Client: The target is a DUF4248 domain-containing protein from Parabacteroides: MKIQTYSTKELAMMYFDSEPSSSTRQLKSWIERNKELKIKLIANGYSNRQRIWTPKQVELLFHYLGEP

The starting nanobody is: QVQLVESGGGLVQPGGSLRLSCAASGFGGLTGYDIILGWFRQAPGQGLEAVAAIDRDSPLTYYADSVKGRFTISRDNSKNTLYLQMNSLRAEDTAVYYCAAHVTPDDDPDLSDFYWGQGTLVTVSS

This is the structural model for those sequences.
């Protein structure tokens, strides 16, 4: 998968086969369960209300959760 | 009401050391919360940069690559105090340093929020 800007909905739907709101909740749950990922995302400007992910945040996500 | 108050900033020569402290209050009874404590900095005309972070309840830490091996984050939960030991300081470390807490309720992660101190100035200059 290409490291680029994505929306939260796009990322969630890449990882999960559920409705957009369910997929978003599942993505947030995975982040909460991986504290190394969470602390690094927060350090890179992550917020739980975020709609758009920067390439750096996407890189961290793919590194810790694997590519979708 | 959560409050964070930084101290320990000042003027120091390159190669010197400083220890920043952050007194935290208003966290009473936070047994149902996930808390990550951290230091951020902002040099004039720059954006905020995360410096270091530590989990309240585990030894998990984070350091920016620019400070690894020079800075050490620590906490004393009995005093509700966060520390940043800064060694081998360089001119590029000059910034306002902010203490921050990211607080997430265990039962509703969507209610997470940041709390920020007022900042303490660190100047590294000859």

Consultant: All structures and binding outcomes discussed here are predictions, not measurements.

Client: Numbering each chain sequentially, binder I36 in CDR1 rests against target K38 and I39. Is the I36E variant a weaker or stronger partner?

Consultant: Much weaker, the prediction suggests. No reliable bound arrangement emerges, probably because a carboxylate is poorly suited to the greasy surface of target I39, even with a lysine nearby. The starting design remains our reference.

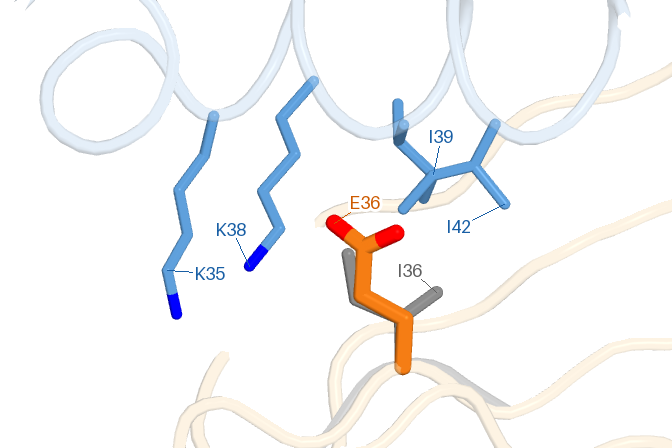
I36E is overlaid on the earlier design's pose near target K38 and I39, with the old side chain gray, the new one orange and target residues blue. Dashes in these pictures mark polar contacts in a single prediction; some don't hold up in repeat predictions, and the text doesn't count them.

Client: Binder T61 in CDR2 only grazes target I39. Is T61S expected to keep, gain or lose binding?

Consultant: It is predicted to keep it. Serine makes the same glancing contact, so threonine's methyl group seems to contribute little. The reference stands.

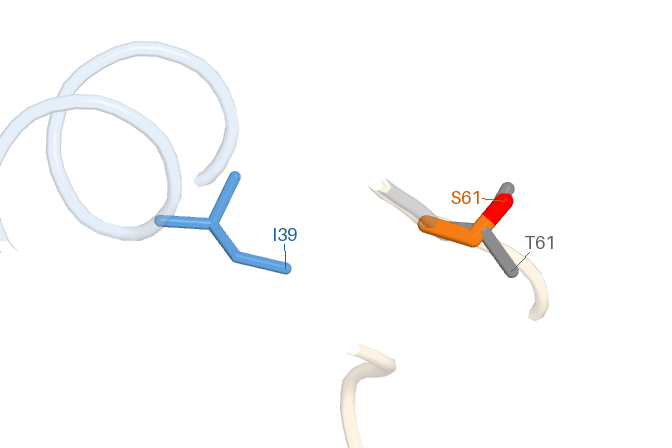
T61S is shown beside target I39.

Client: Would you expect I36V, which shortens the binder side chain lying against target K38 and I39, to loosen the hold?

Consultant: Yes, the modelled hold loosens, so isoleucine stays. The variant cannot be placed with confidence, but valine may be too short to fill the space, despite being hydrophobic.

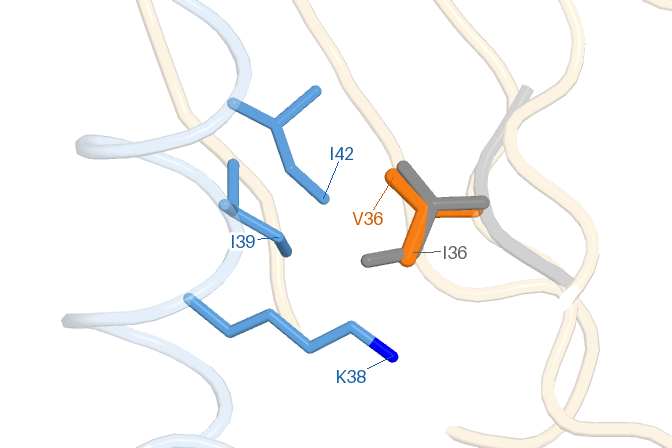
I36V is shown with target K38, I39 and I42.

Client: Binder T104 in CDR3 hydrogen-bonds to target K38. Does T104Y make a weaker or stronger partner?

Consultant: A far weaker one, by prediction, and it is dropped. There is no dependable structure to inspect, though the large ring plausibly crowds a spot suited to a small polar residue.

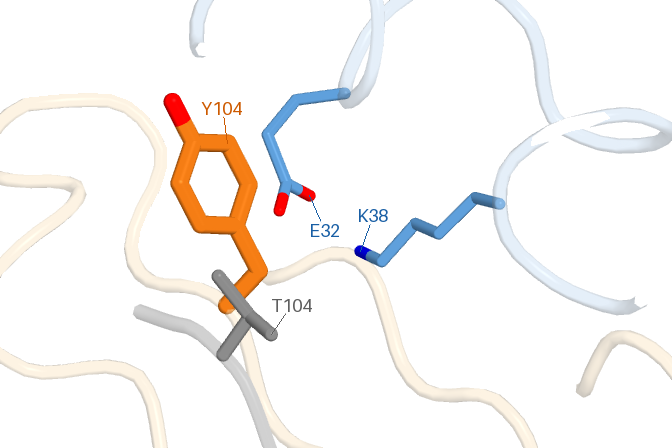
T104Y is shown with target E32 and K38.

Client: Binder D34 in CDR1 forms salt bridges with target K35 and K38, close to the like charge of target E32. Should D34E keep, gain or lose binding?

Consultant: Computed binding stays about level. Glutamate preserves both bridges and lies against both lysines, still near target E32. Binder I36 loses contact with target K38, and binder Y62 with target I39, perhaps offsetting the added packing. The reference keeps aspartate.

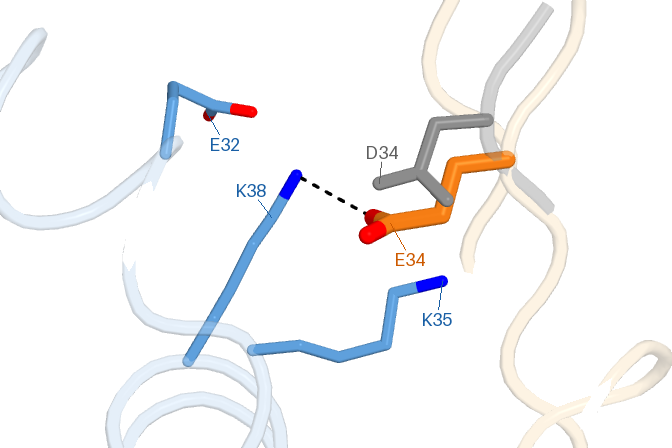
D34E is shown with target E32, K35 and K38.

Client: Would I36Y, at the binder's contact with target K38 and I39, loosen the hold?

Consultant: No, the predicted hold is essentially unchanged. Tyrosine covers both residues and also reaches target I42. The site apparently accepts a larger hydrophobic surface without rewarding it, so isoleucine remains.

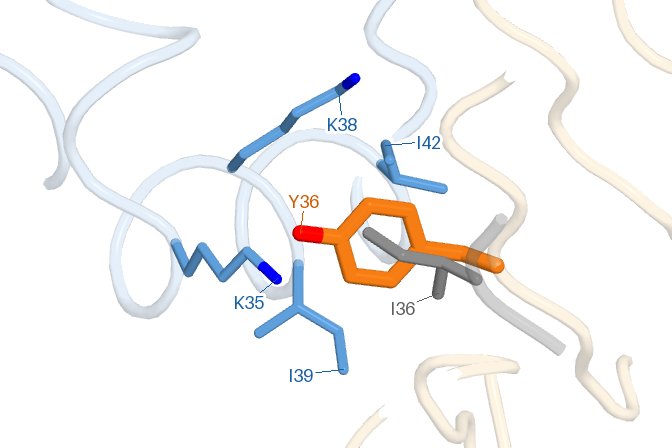
I36Y is shown with target K38, I39 and I42.

Client: Binder A53 in CDR2 sits against target I39. Is the A53G variant weaker or stronger?

Consultant: Apparently neither, in the prediction. Glycine hardly reaches that isoleucine, suggesting that alanine's methyl contact is dispensable. The change is not adopted.

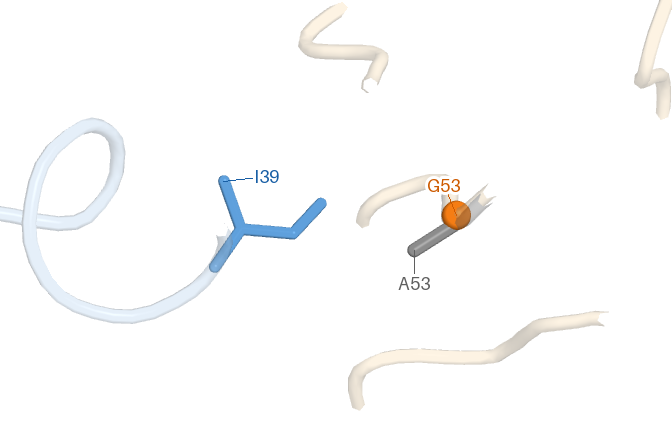
A53G is shown beside target I39.

Client: T104S alters the binder threonine that hydrogen-bonds to target K38. Is it expected to keep, gain or lose binding?

Consultant: It is expected to keep it. Serine bonds to target E32 instead. Binder P109 gains contact with target K28, and binder S112 a backbone hydrogen bond with target N48. However, binder D34 loses its bridge to target K38, and binder Y62 its contact with target K40. These shifts may cancel, and threonine stays.

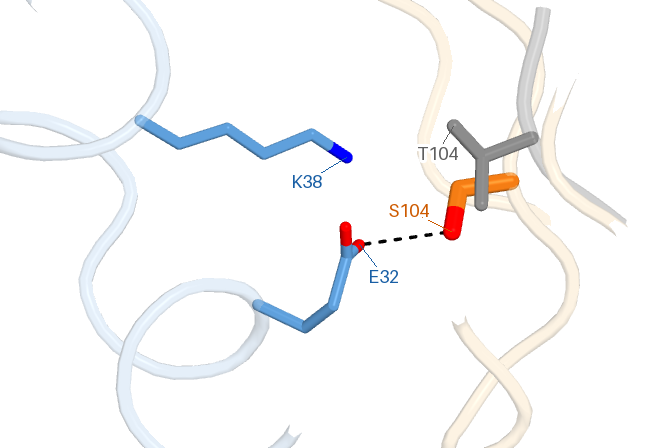
T104S is shown with target E32 and K38.

Client: Binder H102 in CDR3 leans on target I42. Would you expect H102Y to loosen the hold?

Consultant: No, it greatly tightens the predicted hold, and this variant becomes the reference. Tyrosine retains target I42, adds packing against K38 and hydrogen-bonds to E32. Binder T104 and S112 also bond to that glutamate, while binder D34 no longer sits close to its like charge. Binder S112 trades its hydrogen bond to target N48 for packing, and binder Y62 leaves target K40. The likely advantage is a ring that covers nonpolar surface on the helix while its hydroxyl helps organize a polar network.

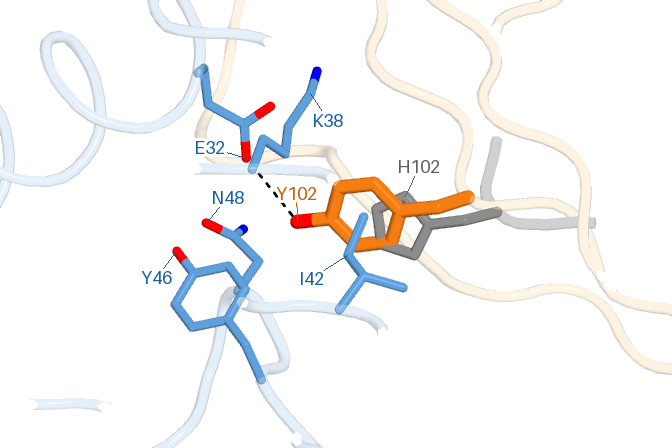
H102Y is shown with target E32, K38 and I42.

Client: Binder S112 in CDR3 now bonds to target E32 and touches N48. Is the S112N variant a weaker or stronger partner?

Consultant: Weaker, according to the prediction, so serine stays. Asparagine touches target N48 and makes a backbone hydrogen bond there, but gives up target E32, which again lies near binder D34. Binder D110 loses its backbone bond to target N48, and binder D113 its salt bridge to target R49. Disturbing this network probably outweighs a new contact between binder I36 and target I42.

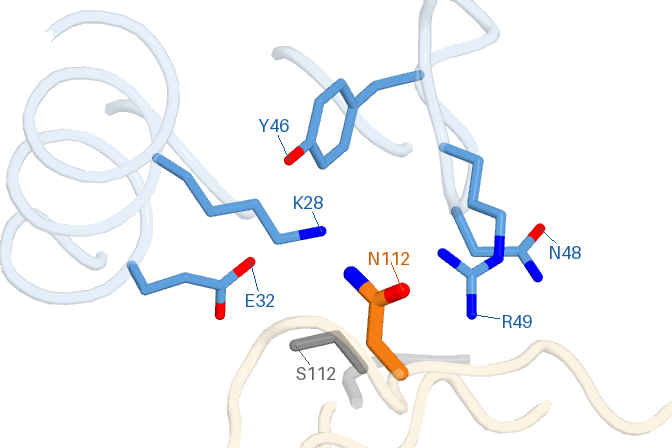
S112N is shown with target E32, N48 and R49.

Client: Binder L60 in CDR2 lies across target K35, E36 and I39. Should L60Q keep, gain or lose binding?

Consultant: It is predicted to lose a great deal, so leucine is retained. Glutamine touches only target I39. Its polar amide is presumably a poor substitute for leucine against the carbon stems of the two charged residues.

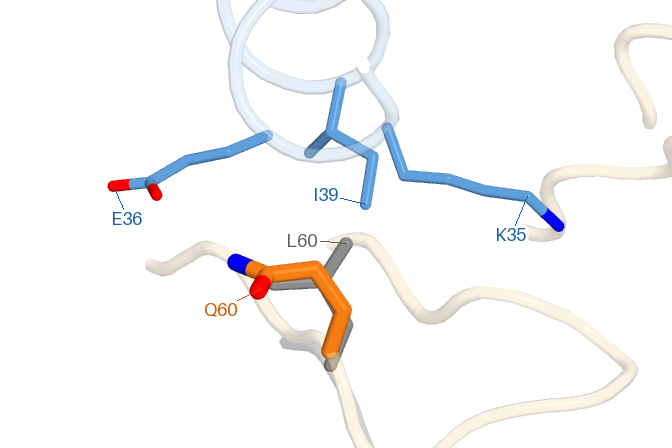
L60Q is shown with target K35, E36 and I39.

Client: Would D34Y, replacing the binder aspartate that pairs with target K35 and K38, loosen the hold?

Consultant: Yes, the computed hold loosens sharply, and the change is discarded. No trustworthy pose results. Since glutamate is tolerated here, the loss of negative charge is the likely cause, although the ring's bulk may contribute.

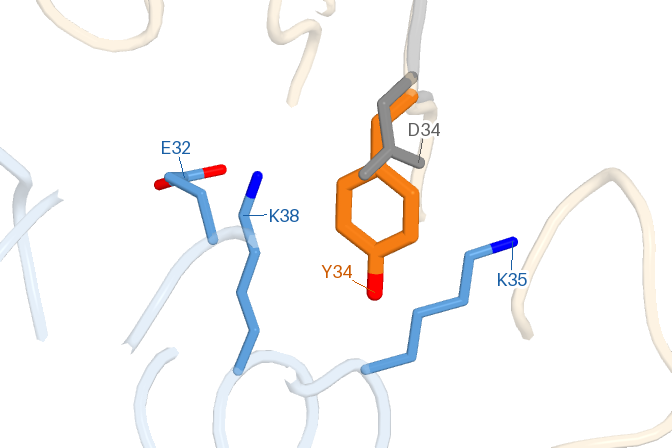
D34Y is shown with target E32, K35 and K38.

Client: Binder D110 in CDR3 forms salt bridges with target R25 and K28, plus a backbone hydrogen bond with N48. Is the D110M variant weaker or stronger?

Consultant: Stronger, it appears from the prediction, and it becomes the reference, with H102Y retained. Methionine keeps the backbone bond and lies against both basic residues. Exposed salt bridges often yield little because water competes for the charges, so covering the long arginine and lysine stems may be worth more.

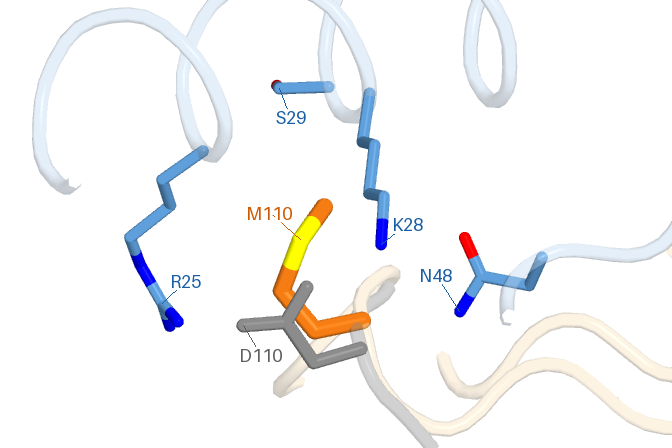
D110M is shown with target R25, K28 and N48.

Client: In this reference, binder T61 still just brushes target I39. Is T61S expected to keep, gain or lose binding here?

Consultant: Again it is expected to keep it. Serine's contact is equally marginal, consistent with a position at the edge of the interface. The reference is unchanged.

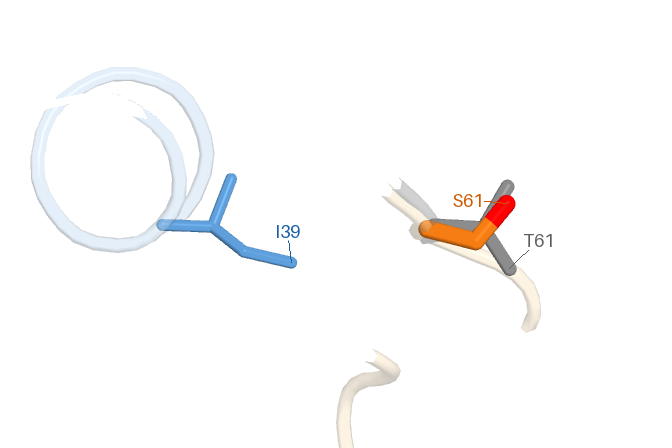
T61S is shown next to target I39.

Client: Binder D106 in CDR3 has no steady contact with the target. Would you expect D106L to loosen the hold?

Consultant: No, the modelled hold tightens, and the change joins the reference. The residue gains a backbone hydrogen bond to target R33. That bond does not require a leucine side chain, so the contacts explain the gain only partly. The loop may settle differently without the aspartate.

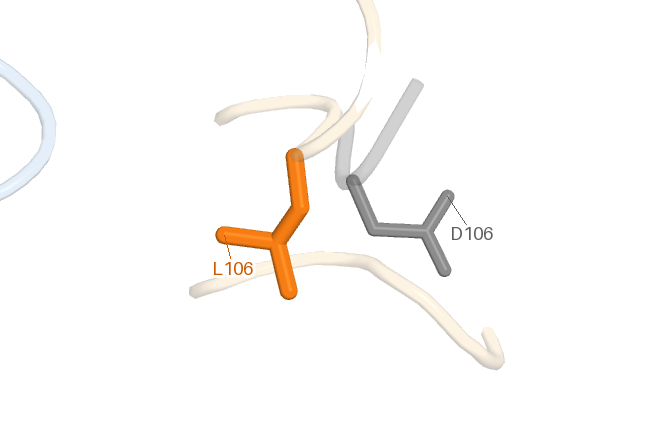
D106L is shown with no target residue close enough to be drawn.

Client: Binder Y102 hydrogen-bonds to target E32 and rests against E32, K38 and I42. Does Y102K make a weaker or stronger partner?

Consultant: A much weaker one in the prediction, so tyrosine stays. Lysine forms a salt bridge with target E32, keeps I42 and hydrogen-bonds to N48, which binder D113 now bonds to as well. Yet it loses the packing against target E32 and K38 and approaches the positive K28, while binder M110 loses its backbone bond to target N48. A new charge pair apparently cannot repay those costs.

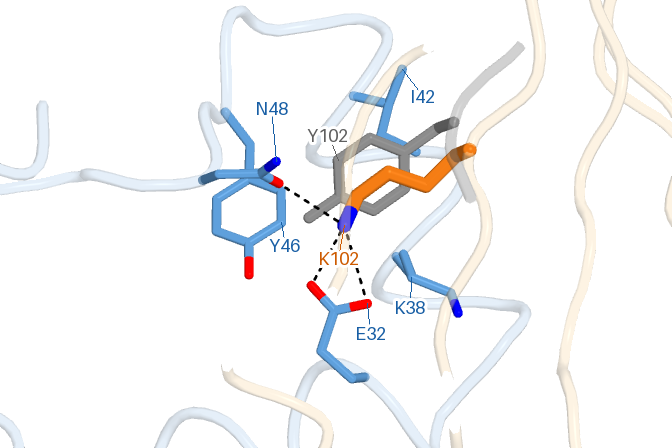
Y102K is shown with target E32, K38, I42 and N48.

Client: Which design comes out best overall?

Consultant: The one carrying H102Y, D110M and D106L. It is predicted to bind far better than the start, with a confidently modelled interface: QVQLVESGGGLVQPGGSLRLSCAASGFGGLTGYDIILGWFRQAPGQGLEAVAAIDRDSPLTYYADSVKGRFTISRDNSKNTLYLQMNSLRAEDTAVYYCAAYVTPLDDPMLSDFYWGQGTLVTVSS

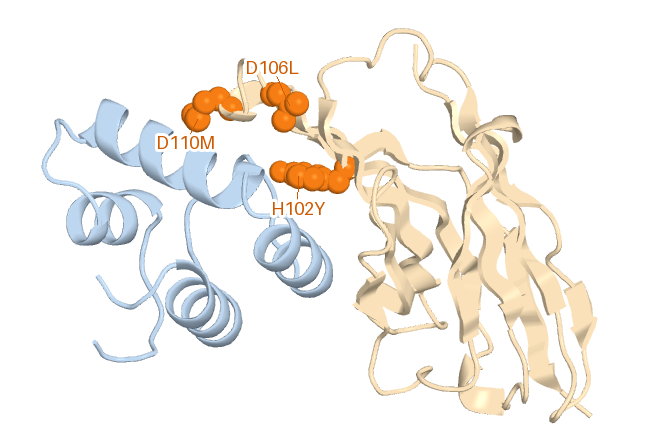
The final complex is shown with the target pale blue, the binder pale orange and the side chains that differ from the start as orange spheres.

Client: What does this target want from a binder?

Consultant: The predictions favor hydrophobic cover along its helices, supported by well-placed polar groups. On the binder, that means tyrosine at 102 to span target E32, K38 and I42, and leucine at 60 across target K35, E36 and I39. Binder position 36 suits isoleucine or tyrosine, while 34 calls for an acid facing target K35 and K38.

Around target E32, they favor small hydroxyl residues on the binder: threonine or serine at 104, and serine at 112. Basic target residues do not always call for an acid, since methionine at binder 110 fares better than aspartate against target R25 and K28. Leucine is also preferred at binder 106, for less certain reasons.

The binder changes they argue against are an acid or a shorter side chain at 36, a bulky ring at 34 or 104, an amide at 60 or 112, and lysine at 102.